# Substitutions at a nanobody interface with FadD13

The starting design is a 121-residue nanobody that sits against a strand, an adjoining loop and a helix of FadD13, a long-chain-fatty-acid–CoA ligase from Actinomycetes. All structures and effects on binding described here come from computation rather than experiment.

Target sequence: MRIAGRIKDLVVRGGENISPREIEELLHTHPDIVDGHVIGVPDAKYGEELMAVVKLRNDAPELTIERLREYCMGRIARFKIPRYLWIVDEFPMTVTGKVRKVEMRQQALEYLRGQQ

Starting nanobody: EVQLVESGGGVVQPGGSLRLSCAASGFTFSIFGMSWVRQAPGKGPEWVSSIRQSGKSTLYADSVKGRFTISRDNSKNTLYLQMNSLRPEDTALYYCARDSNNGSFGPPEVSSQGTLVTVSS

The two are predicted to dock like this:
């Protein structure tokens, strides 16, 4: 339990080890974000980049990556600020209510390819 | 190959109704938000409406609020626009697009053809 996900969940961006949990805790403080997860996605320059996958409350205004980055500025180190944002209505879940991070990462990659 | 195919357009009198469809293929439809955009003759593109992935959250341009309803059926990979109380100013080529939210990167994806709606007496 205590070890199984921590080291494997790290994102390595430009040689920096980044814990998704630190960023996720900040996202949870955002008034419009109901739940948020951070994953690493492949990046040619940095090896991995940070992507925020967030669920907004139903009546929330549109959130852009620019507005999210503005929210994070001054609250977390710059290299930990997500580069990409994916707004979702649902996360892929196990029957016990845990996020299926491998499946979510696969969907996120398909989403990013569709944005380019 | 990503494809978006619009249908359901036509000629209708003011006050009439039409239902547009957008059939999607070549990508996982349910992971993208979708939009309707229209382009009237001689004018630039105008955003009409958007819908999030599950269909629970929708947004409308002020010019169409209360008259148009966007919806989607993820089991059929299809996006819809129910247009009621149509006016001559709704005359346009209507097309669907996958939404983009990477901020300053890349424009929204634009469908290949669209479907023409003409509202005239």
């Amino acid at each position: 339990m205590r070890i199984a996900g921590r080291i494997k969940d790290l994102v390595v961006r430009g040689g920096e080890n980044i814990s998704p949990r630190e960023i996720e805790e900040l996202l949870h403080t955002h008034p419009d974000i109901v739940d948020g997860h951070v994953i690493g996605v492949p990046d040619a320059k940095y090896g991995e980049e940070l992507m925020a996958v967030v669920k907004l409350r139903n009546d929330a205004p549109e959130l852009t990556i620019e507005r999210l980055r503005e929210y994070c500025m001054g609250r977390i180190a710059r290299f930990k600020i997500p580069r990409y944002l994916w707004i979702v209505d649902e996360f892929p879940m196990t029957v016990t209510g845990k996020v299926r991070k491998v499946e979510m990462r696969q969907q996120a990659l398909e989403y990013l390819r569709g944005q380019q | 190959e990503v494809q978006l195919v619009e249908s359901g357009g036509g000629v209708v009198q003011p006050g009439g109704s039409l239902r547009l469809s957008c059939a999607a293929s070549g990508f996982t439809f349910s992971i993208f938000g979708m939009s309707w955009v229209r382009q009237a003759p001689g004018k630039g593109p105008e955003w009409v409406s958007s819908i999030r992935q599950s269909g629970k959250s929708t947004l409308y341009a002020d010019s169409v609020k209360g008259r148009f309803t966007i919806s989607r059926d993820n089991s059929k990979n299809t996006l819809y626009l129910q247009m009621n109380s149509l006016r001559p100013e709704d005359t346009a080529l209507y097309y669907c697009a996958r939404d983009s939210n990477n901020g300053s990167f890349g424009p929204p994806e634009v469908s290949s053809q669209g479907t023409l709606v003409t509202v005239s007496s």

Numbering is sequential along each chain and follows no antibody scheme. Binder Thr28, Ile31 and Phe32 meet the target helix around Glu110 and Tyr111, with Ile31 also touching target Trp86. Binder Gln53 and Ser54 hydrogen-bond to target Asp89, while binder Asp99, Ser100 and Asn101 gather around target Gln115. This design is the first lead.

## 1. Position 53

Changing binder glutamine 53 to tyrosine gives a variant that ranks worse. Gln53 hydrogen-bonds to the backbone of target Ile87 and, through its own backbone, to Asp89. The variant cannot be placed reliably, so crowding by the ring is only a possible explanation.

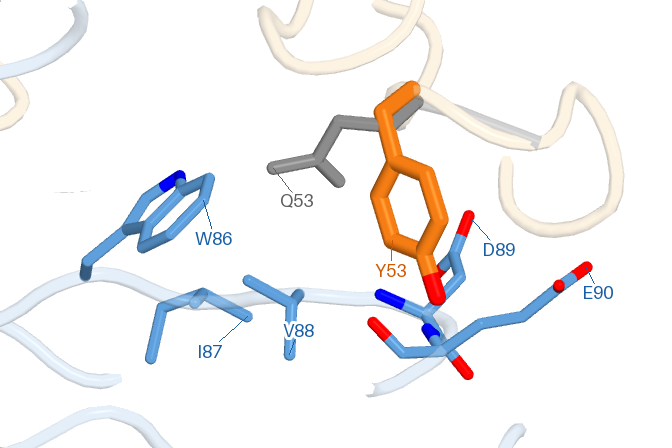
Glutamine 53 (gray) to tyrosine (orange) is overlaid on the earlier pose, with target Trp86 through Glu90 in blue. The close-ups each come from a single predicted structure, whose polar contacts are dashed; the description keeps to bonds found in a majority of the models.

## 2. Positions 31 and 52

Together, binder isoleucine 31 to tryptophan and arginine 52 to serine are predicted to diminish binding. Ile31 rests against target Trp86, Gln107, Glu110 and Tyr111, whereas Arg52 only grazes the target. Tryptophan may be too large for that space, but no dependable pose shows which substitution is responsible.

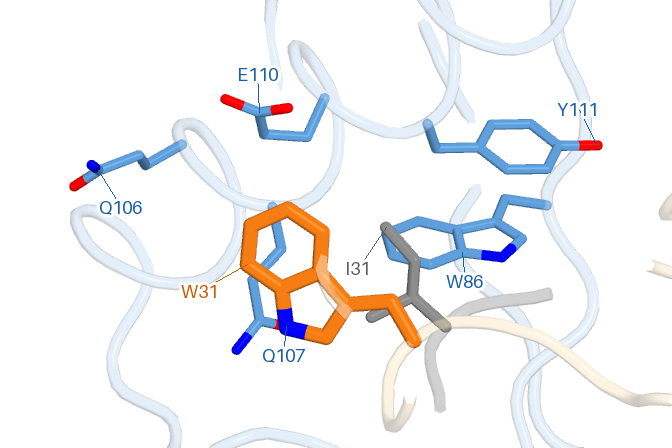
Isoleucine 31 to tryptophan is shown with target Trp86, Gln107, Glu110 and Tyr111.

## 3. Position 55

For binder glycine 55 to lysine, the predicted effect is negative. Gly55 makes only marginal contact with target Asp89, and the variant's placement is uncertain. The contacts do not explain the result, although the loop may need glycine's backbone freedom.

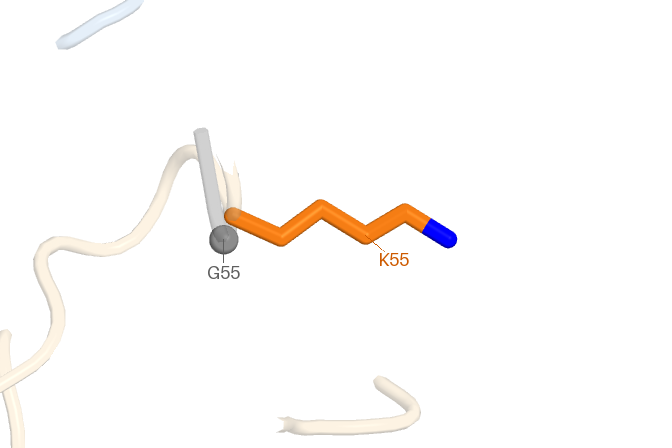
Glycine 55 to lysine is overlaid on the earlier pose, with no target residue close enough to draw.

## 4. Positions 32 and 55

The variant combining binder phenylalanine 32 to tyrosine with glycine 55 to tyrosine ranks worse. Phe32 lies against target Tyr111 and Gly114, where an added hydroxyl might fit poorly. Losing Gly55 could again contribute, and without a trustworthy pose both explanations remain tentative.

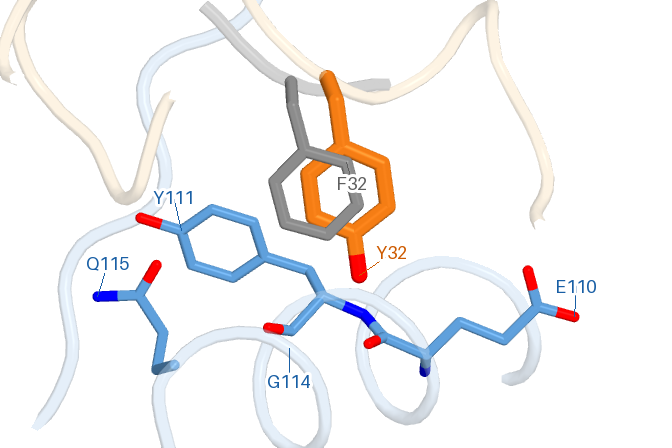
Phenylalanine 32 to tyrosine appears beside target Glu110, Tyr111, Gly114 and Gln115.

## 5. Positions 31 and 32

Changing binder isoleucine 31 to arginine and phenylalanine 32 to methionine is predicted to destabilize the complex. Both original side chains provide nonpolar contact with target Tyr111. The new contacts are unresolved, but flexible replacements, one of them charged, plausibly cover this aromatic surface less well.

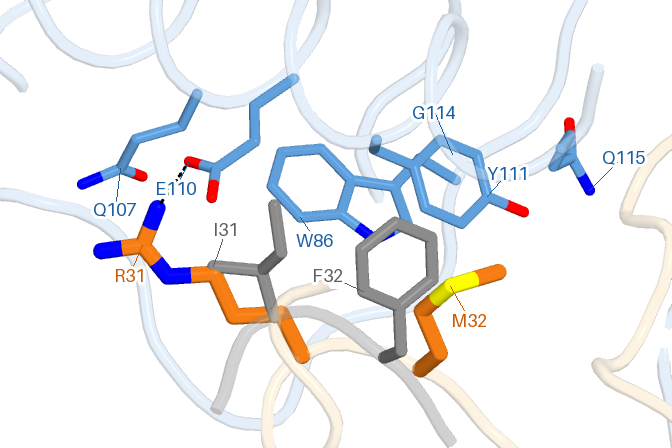
Isoleucine 31 to arginine and phenylalanine 32 to methionine are shown with target Trp86, Glu110, Tyr111 and Gly114.

## 6. Positions 31 and 101

With binder isoleucine 31 to tyrosine and asparagine 101 to methionine, the design ranks worse. Asn101 hydrogen-bonds to target Leu85, Tyr111 and Gln115, and Ile31 also leans on Tyr111. No reliable arrangement emerges, so the cost could come from bulk at position 31, lost hydrogen bonds at 101, or both.

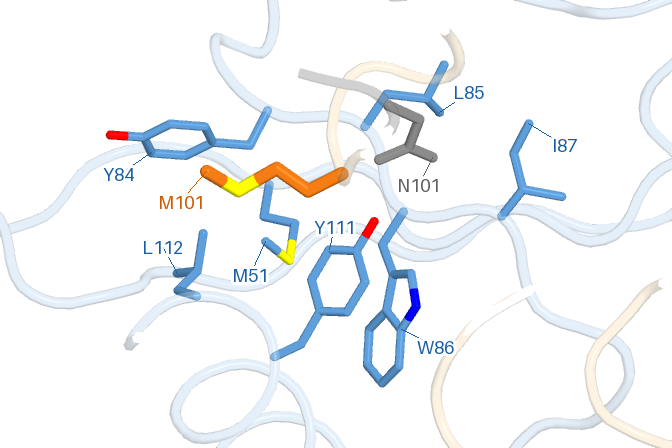
Asparagine 101 to methionine is shown among target Tyr84, Leu85, Tyr111 and Leu112.

## 7. Positions 53 and 105

Binder glutamine 53 to phenylalanine, paired with phenylalanine 105 to glutamine, is predicted to diminish binding. Phe105 has no persistent target contact, while a phenyl ring at 53 cannot reproduce glutamine's hydrogen bond to target Ile87. The pose is uncertain and the effects inseparable, but the result resembles that of tyrosine at 53.

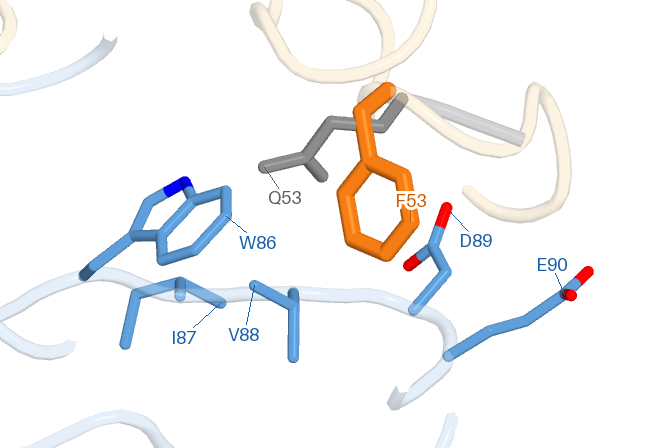
Glutamine 53 to phenylalanine is overlaid on the earlier pose near target Trp86 through Glu90.

## 8. Positions 99 and 102

The predicted effect of binder aspartate 99 to leucine with asparagine 102 to tyrosine is roughly neutral. Tyr102 settles against target Ile65, which asparagine only brushes, and binder Asn101 gains packing with target Ile87. However, binder positions 99 and 101 lose their backbone hydrogen bonds to target Gln115. These changes may cancel, and the starting design remains the current lead.

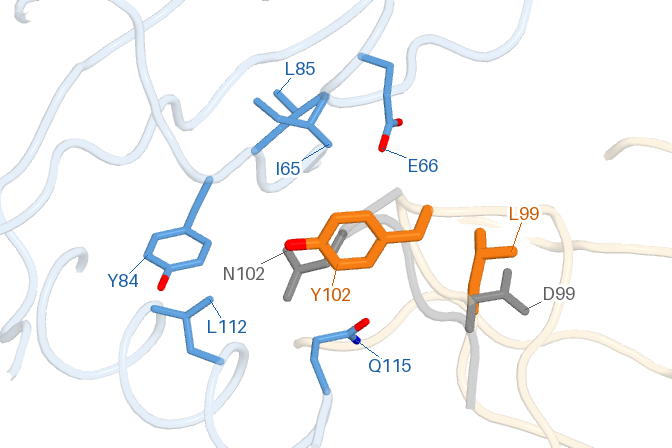
Aspartate 99 to leucine and asparagine 102 to tyrosine appear with target Ile65, Tyr84, Leu85 and Gln115.

## 9. Positions 33 and 101

Changing binder glycine 33 to arginine and asparagine 101 to leucine is predicted to boost binding greatly. Where glycine has no stable contact, Arg33 forms a salt bridge with target Glu62 and lies against Ile87. Leu101 gives up asparagine's side-chain hydrogen bonds and nestles among target Tyr84, Tyr111, Leu112 and Gln115, with a backbone bond to Leu85. Binder Ser50 also gains a hydrogen bond to target Glu62.

Charge pairing and burial of a nonpolar side chain probably both help, though their shares are unknown. Both substitutions enter the current lead.

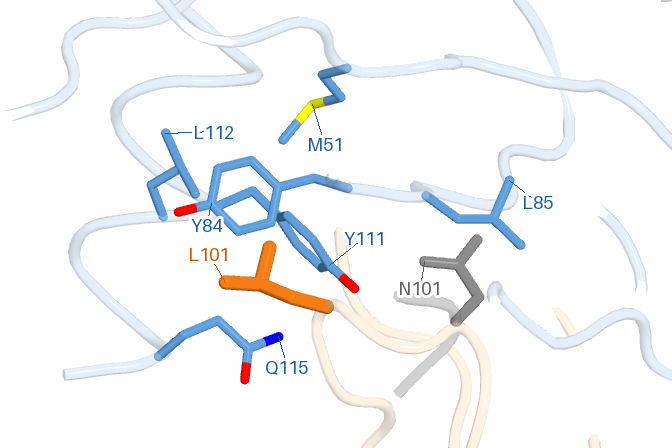
Asparagine 101 to leucine is shown near target Tyr84, Leu85, Tyr111, Leu112 and Gln115, with the old binder overlaid on the new pose.

## 10. Positions 31 and 53

A variant carrying binder isoleucine 31 to leucine and glutamine 53 to leucine ranks better. Leu31 retains the backbone hydrogen bond to target Trp86 and adds packing there that Ile31 lacks in the current lead. Leu53 loses glutamine's side-chain hydrogen bonds but keeps the contact with target Val88 and the backbone bond to Asp89. A closer nonpolar fit at either site could account for the gain, and both leucines are carried forward.

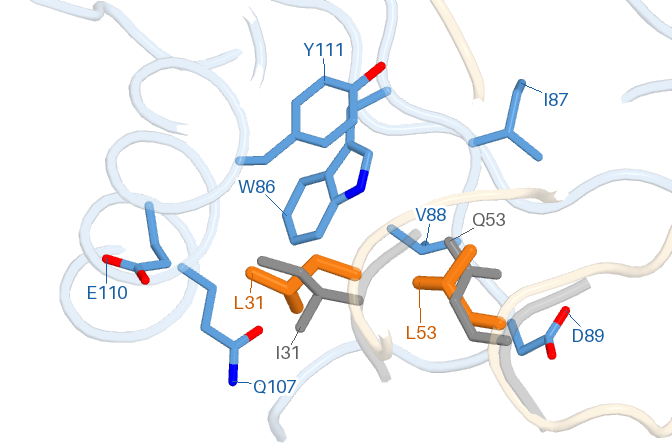
Isoleucine 31 to leucine and glutamine 53 to leucine appear with target Trp86, Val88, Asp89, Glu110 and Tyr111.

## 11. Position 101

Binder leucine 101 to phenylalanine is predicted to destabilize the complex. The ring still touches target Tyr84 and Gln115 but loses leucine's packing with Tyr111 and Leu112. The bond from binder Ser50 to target Glu62 also disappears. Since both side chains are hydrophobic, shape appears to matter here, and Leu101 stays.

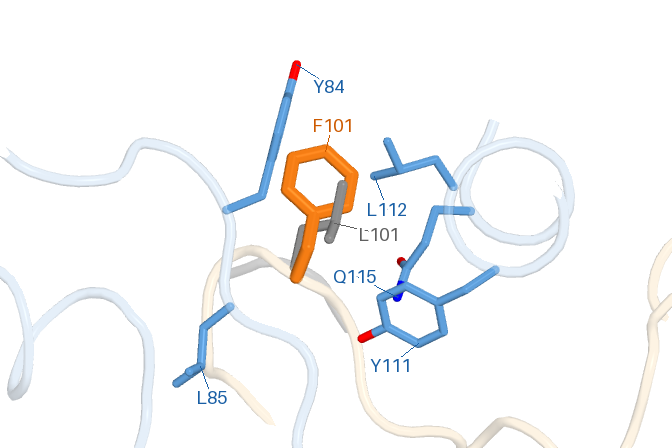
Leucine 101 to phenylalanine is shown among target Tyr84, Tyr111, Leu112 and Gln115.

## 12. Positions 52 and 59

For binder arginine 52 to glutamate with leucine 59 to valine, the predicted effect is strongly negative. In the current lead, Arg52 forms a salt bridge with target Glu62 and hydrogen-bonds to the backbones of Arg57 and Ala60. Binder Leu59 rests on target Asp59, Pro61 and Glu62. The variant has no credible pose; repulsion from this acidic loop is a likely cause, though valine's shorter reach may contribute.

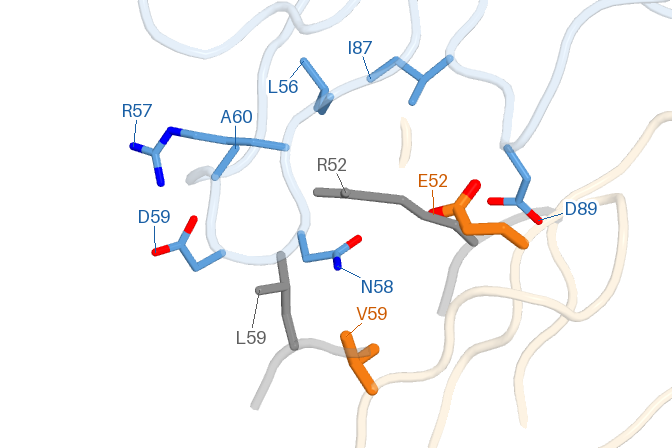
Arginine 52 to glutamate and leucine 59 to valine appear beside target Leu56 through Ala60, Ile87 and Asp89.

## 13. Position 53

Changing binder leucine 53 to asparagine makes the design rank far worse. Packing with target Val88 and the backbone hydrogen bond to Asp89 give way to glancing contacts. A new salt bridge from binder Lys56 to target Glu90 does not compensate. Asparagine may be too short and polar to cover Val88, as both leucine and glutamine can.

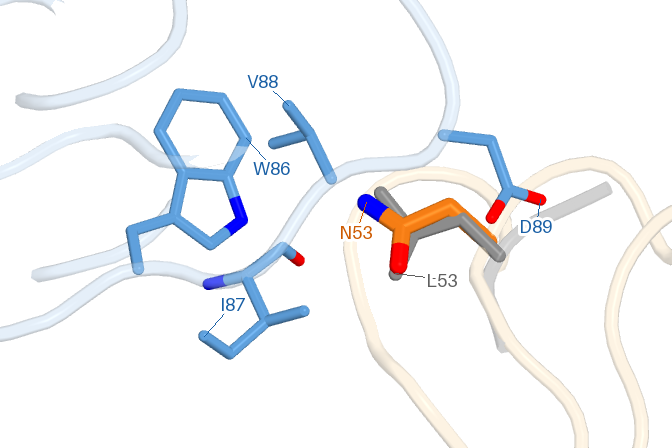
Leucine 53 to asparagine is shown with target Trp86, Ile87, Val88 and Asp89.

## 14. Positions 59 and 103

Binder leucine 59 to isoleucine and glycine 103 to methionine are together predicted to diminish binding sharply. Ile59 loses leucine's hold on target Asp59, Pro61 and Glu62, while Met103 picks up target Glu66. Contacts shift elsewhere too, with binder Ser50 releasing target Glu62 and binder Leu101 leaving target Tyr84. Either the altered branching or the loss of glycine could be disturbing the wider fit.

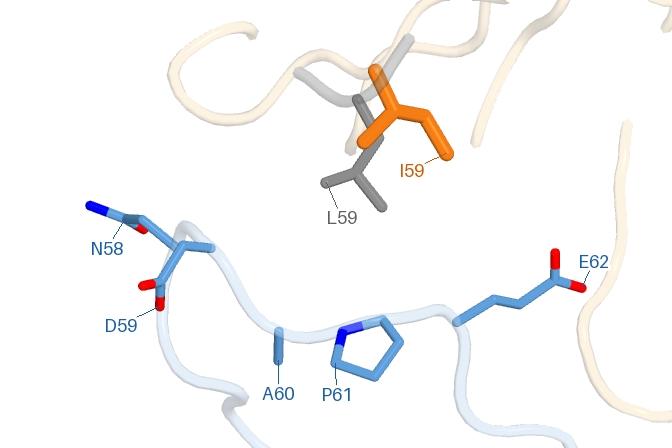
Leucine 59 to isoleucine appears beside target Asn58 through Glu62.

## 15. Positions 55 and 105

The variant with binder glycine 55 to asparagine and phenylalanine 105 to arginine ranks far worse. The original residues only skim target Asp89 and Glu62, respectively, and neither replacement makes lasting contact. Hydrogen bonds from binder Ser50 to target Glu62 and from binder Asp99 to target Tyr111 are lost. Local contacts do not explain so large a change, which suggests an indirect effect on loop shape.

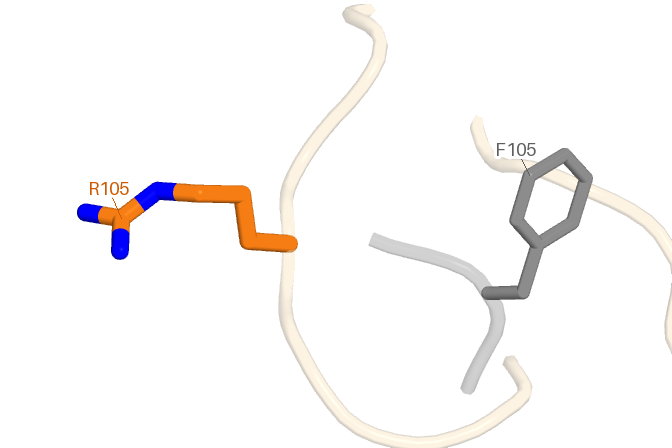
Phenylalanine 105 to arginine is shown with the old binder overlaid on the new pose and no target residue close enough to draw.

## 16. Positions 31 and 101

Reverting binder leucine 31 to isoleucine and leucine 101 to asparagine is predicted to destabilize the complex severely. Position 31 loses packing with target Trp86, and position 101 with target Tyr111 and Leu112. Binder Ser50 and Arg52 also lose their bonds to target Glu62. Arg33 is still present, so it appears insufficient to sustain the interface without this pair of leucines.

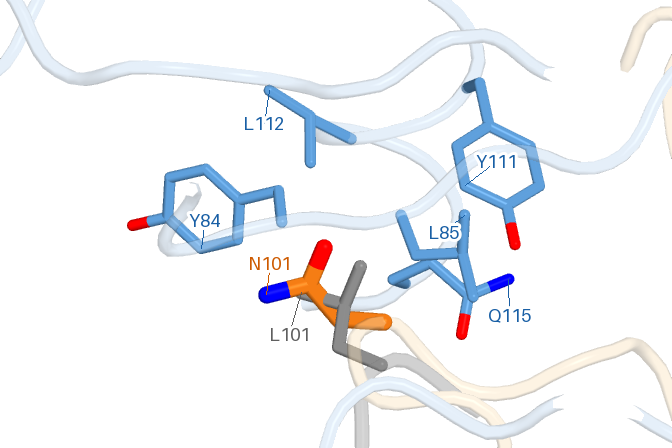
Leucine 101 to asparagine is shown among target Tyr84, Tyr111, Leu112 and Gln115.

## 17. Positions 50 and 101

Binder serine 50 to lysine with leucine 101 to histidine has a strongly negative predicted effect. Ser50 hydrogen-bonds to target Glu62, and lysine, despite its complementary charge, may not fit there. Histidine brings a polar ring to leucine's site by target Tyr111 and Leu112. The variant cannot be positioned with confidence, leaving either explanation open.

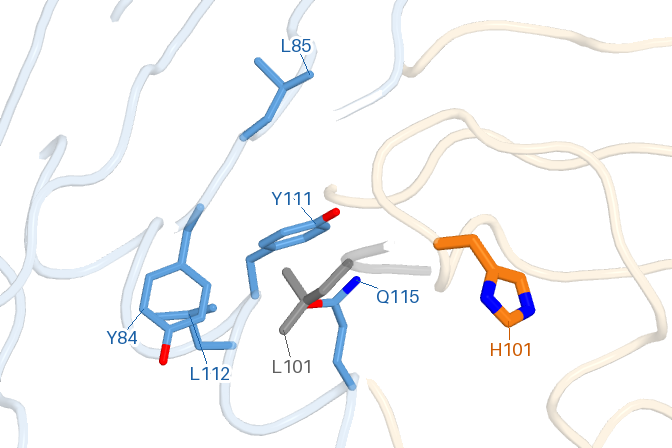
Leucine 101 to histidine appears with target Tyr84, Tyr111, Leu112 and Gln115.

## 18. Position 100

Changing binder serine 100 to isoleucine is predicted to stabilize the complex. Both residues only brush target Tyr111 and Gln115, and the new contacts arise next door. Binder Leu101 gains a backbone hydrogen bond to target Gln115, while binder Asn102 gains packing with target Tyr84 and a backbone bond to Leu85. The branched isoleucine may steady the loop in a suitable shape, and it joins the current lead.

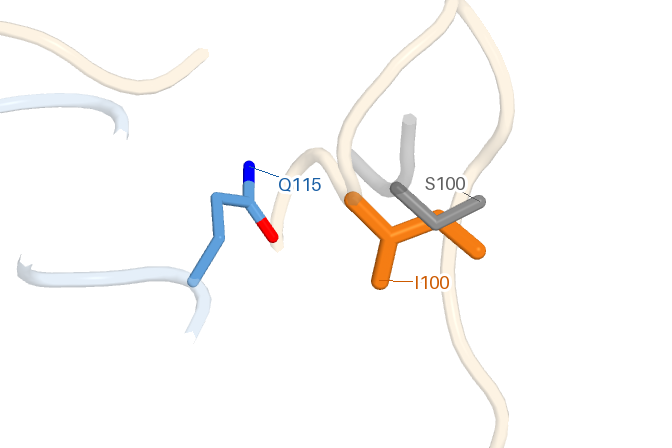
Serine 100 to isoleucine is shown beside target Gln115.

## The resulting design

Variant 18 is the best overall and ranks far better than the start, with a confidently predicted interface. It carries Leu31, Arg33, Leu53, Ile100 and Leu101.

Final nanobody: EVQLVESGGGVVQPGGSLRLSCAASGFTFSLFRMSWVRQAPGKGPEWVSSIRLSGKSTLYADSVKGRFTISRDNSKNTLYLQMNSLRPEDTALYYCARDILNGSFGPPEVSSQGTLVTVSS

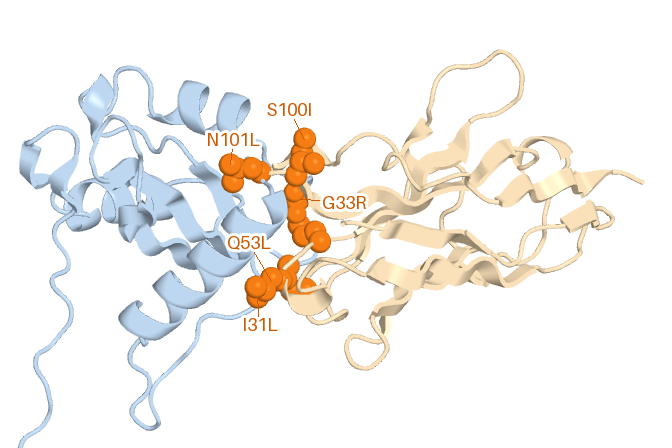
The whole final complex shows the target in pale blue and the binder in pale orange, with side chains that differ from the start as orange spheres.

## What this target wants from a binder

The predictions favor medium-sized aliphatic side chains on the target's nonpolar patches: leucine at binder position 101 against Tyr84, Tyr111 and Leu112, at 53 against Val88, and at 31 against Trp86. Single substitutions support the choices at 53 and 101, whereas the evidence at 31 comes only from pairs. Binder Phe32 adds packing along the target helix.

Around target Glu62, they favor arginines at binder positions 33 and 52, a small hydrogen-bond donor at 50 and leucine at 59, all inferred from paired changes. Loop shape also seems to count, since isoleucine at binder position 100 and glycine at 55 are preferred despite little direct contact.

The predictions argue against aromatic rings at binder positions 31, 53 and 101, asparagine at 53, negative charge facing target Glu62, and replacing binder Gly55. Across the nonpolar sites, a matching shape appears more useful than added bulk.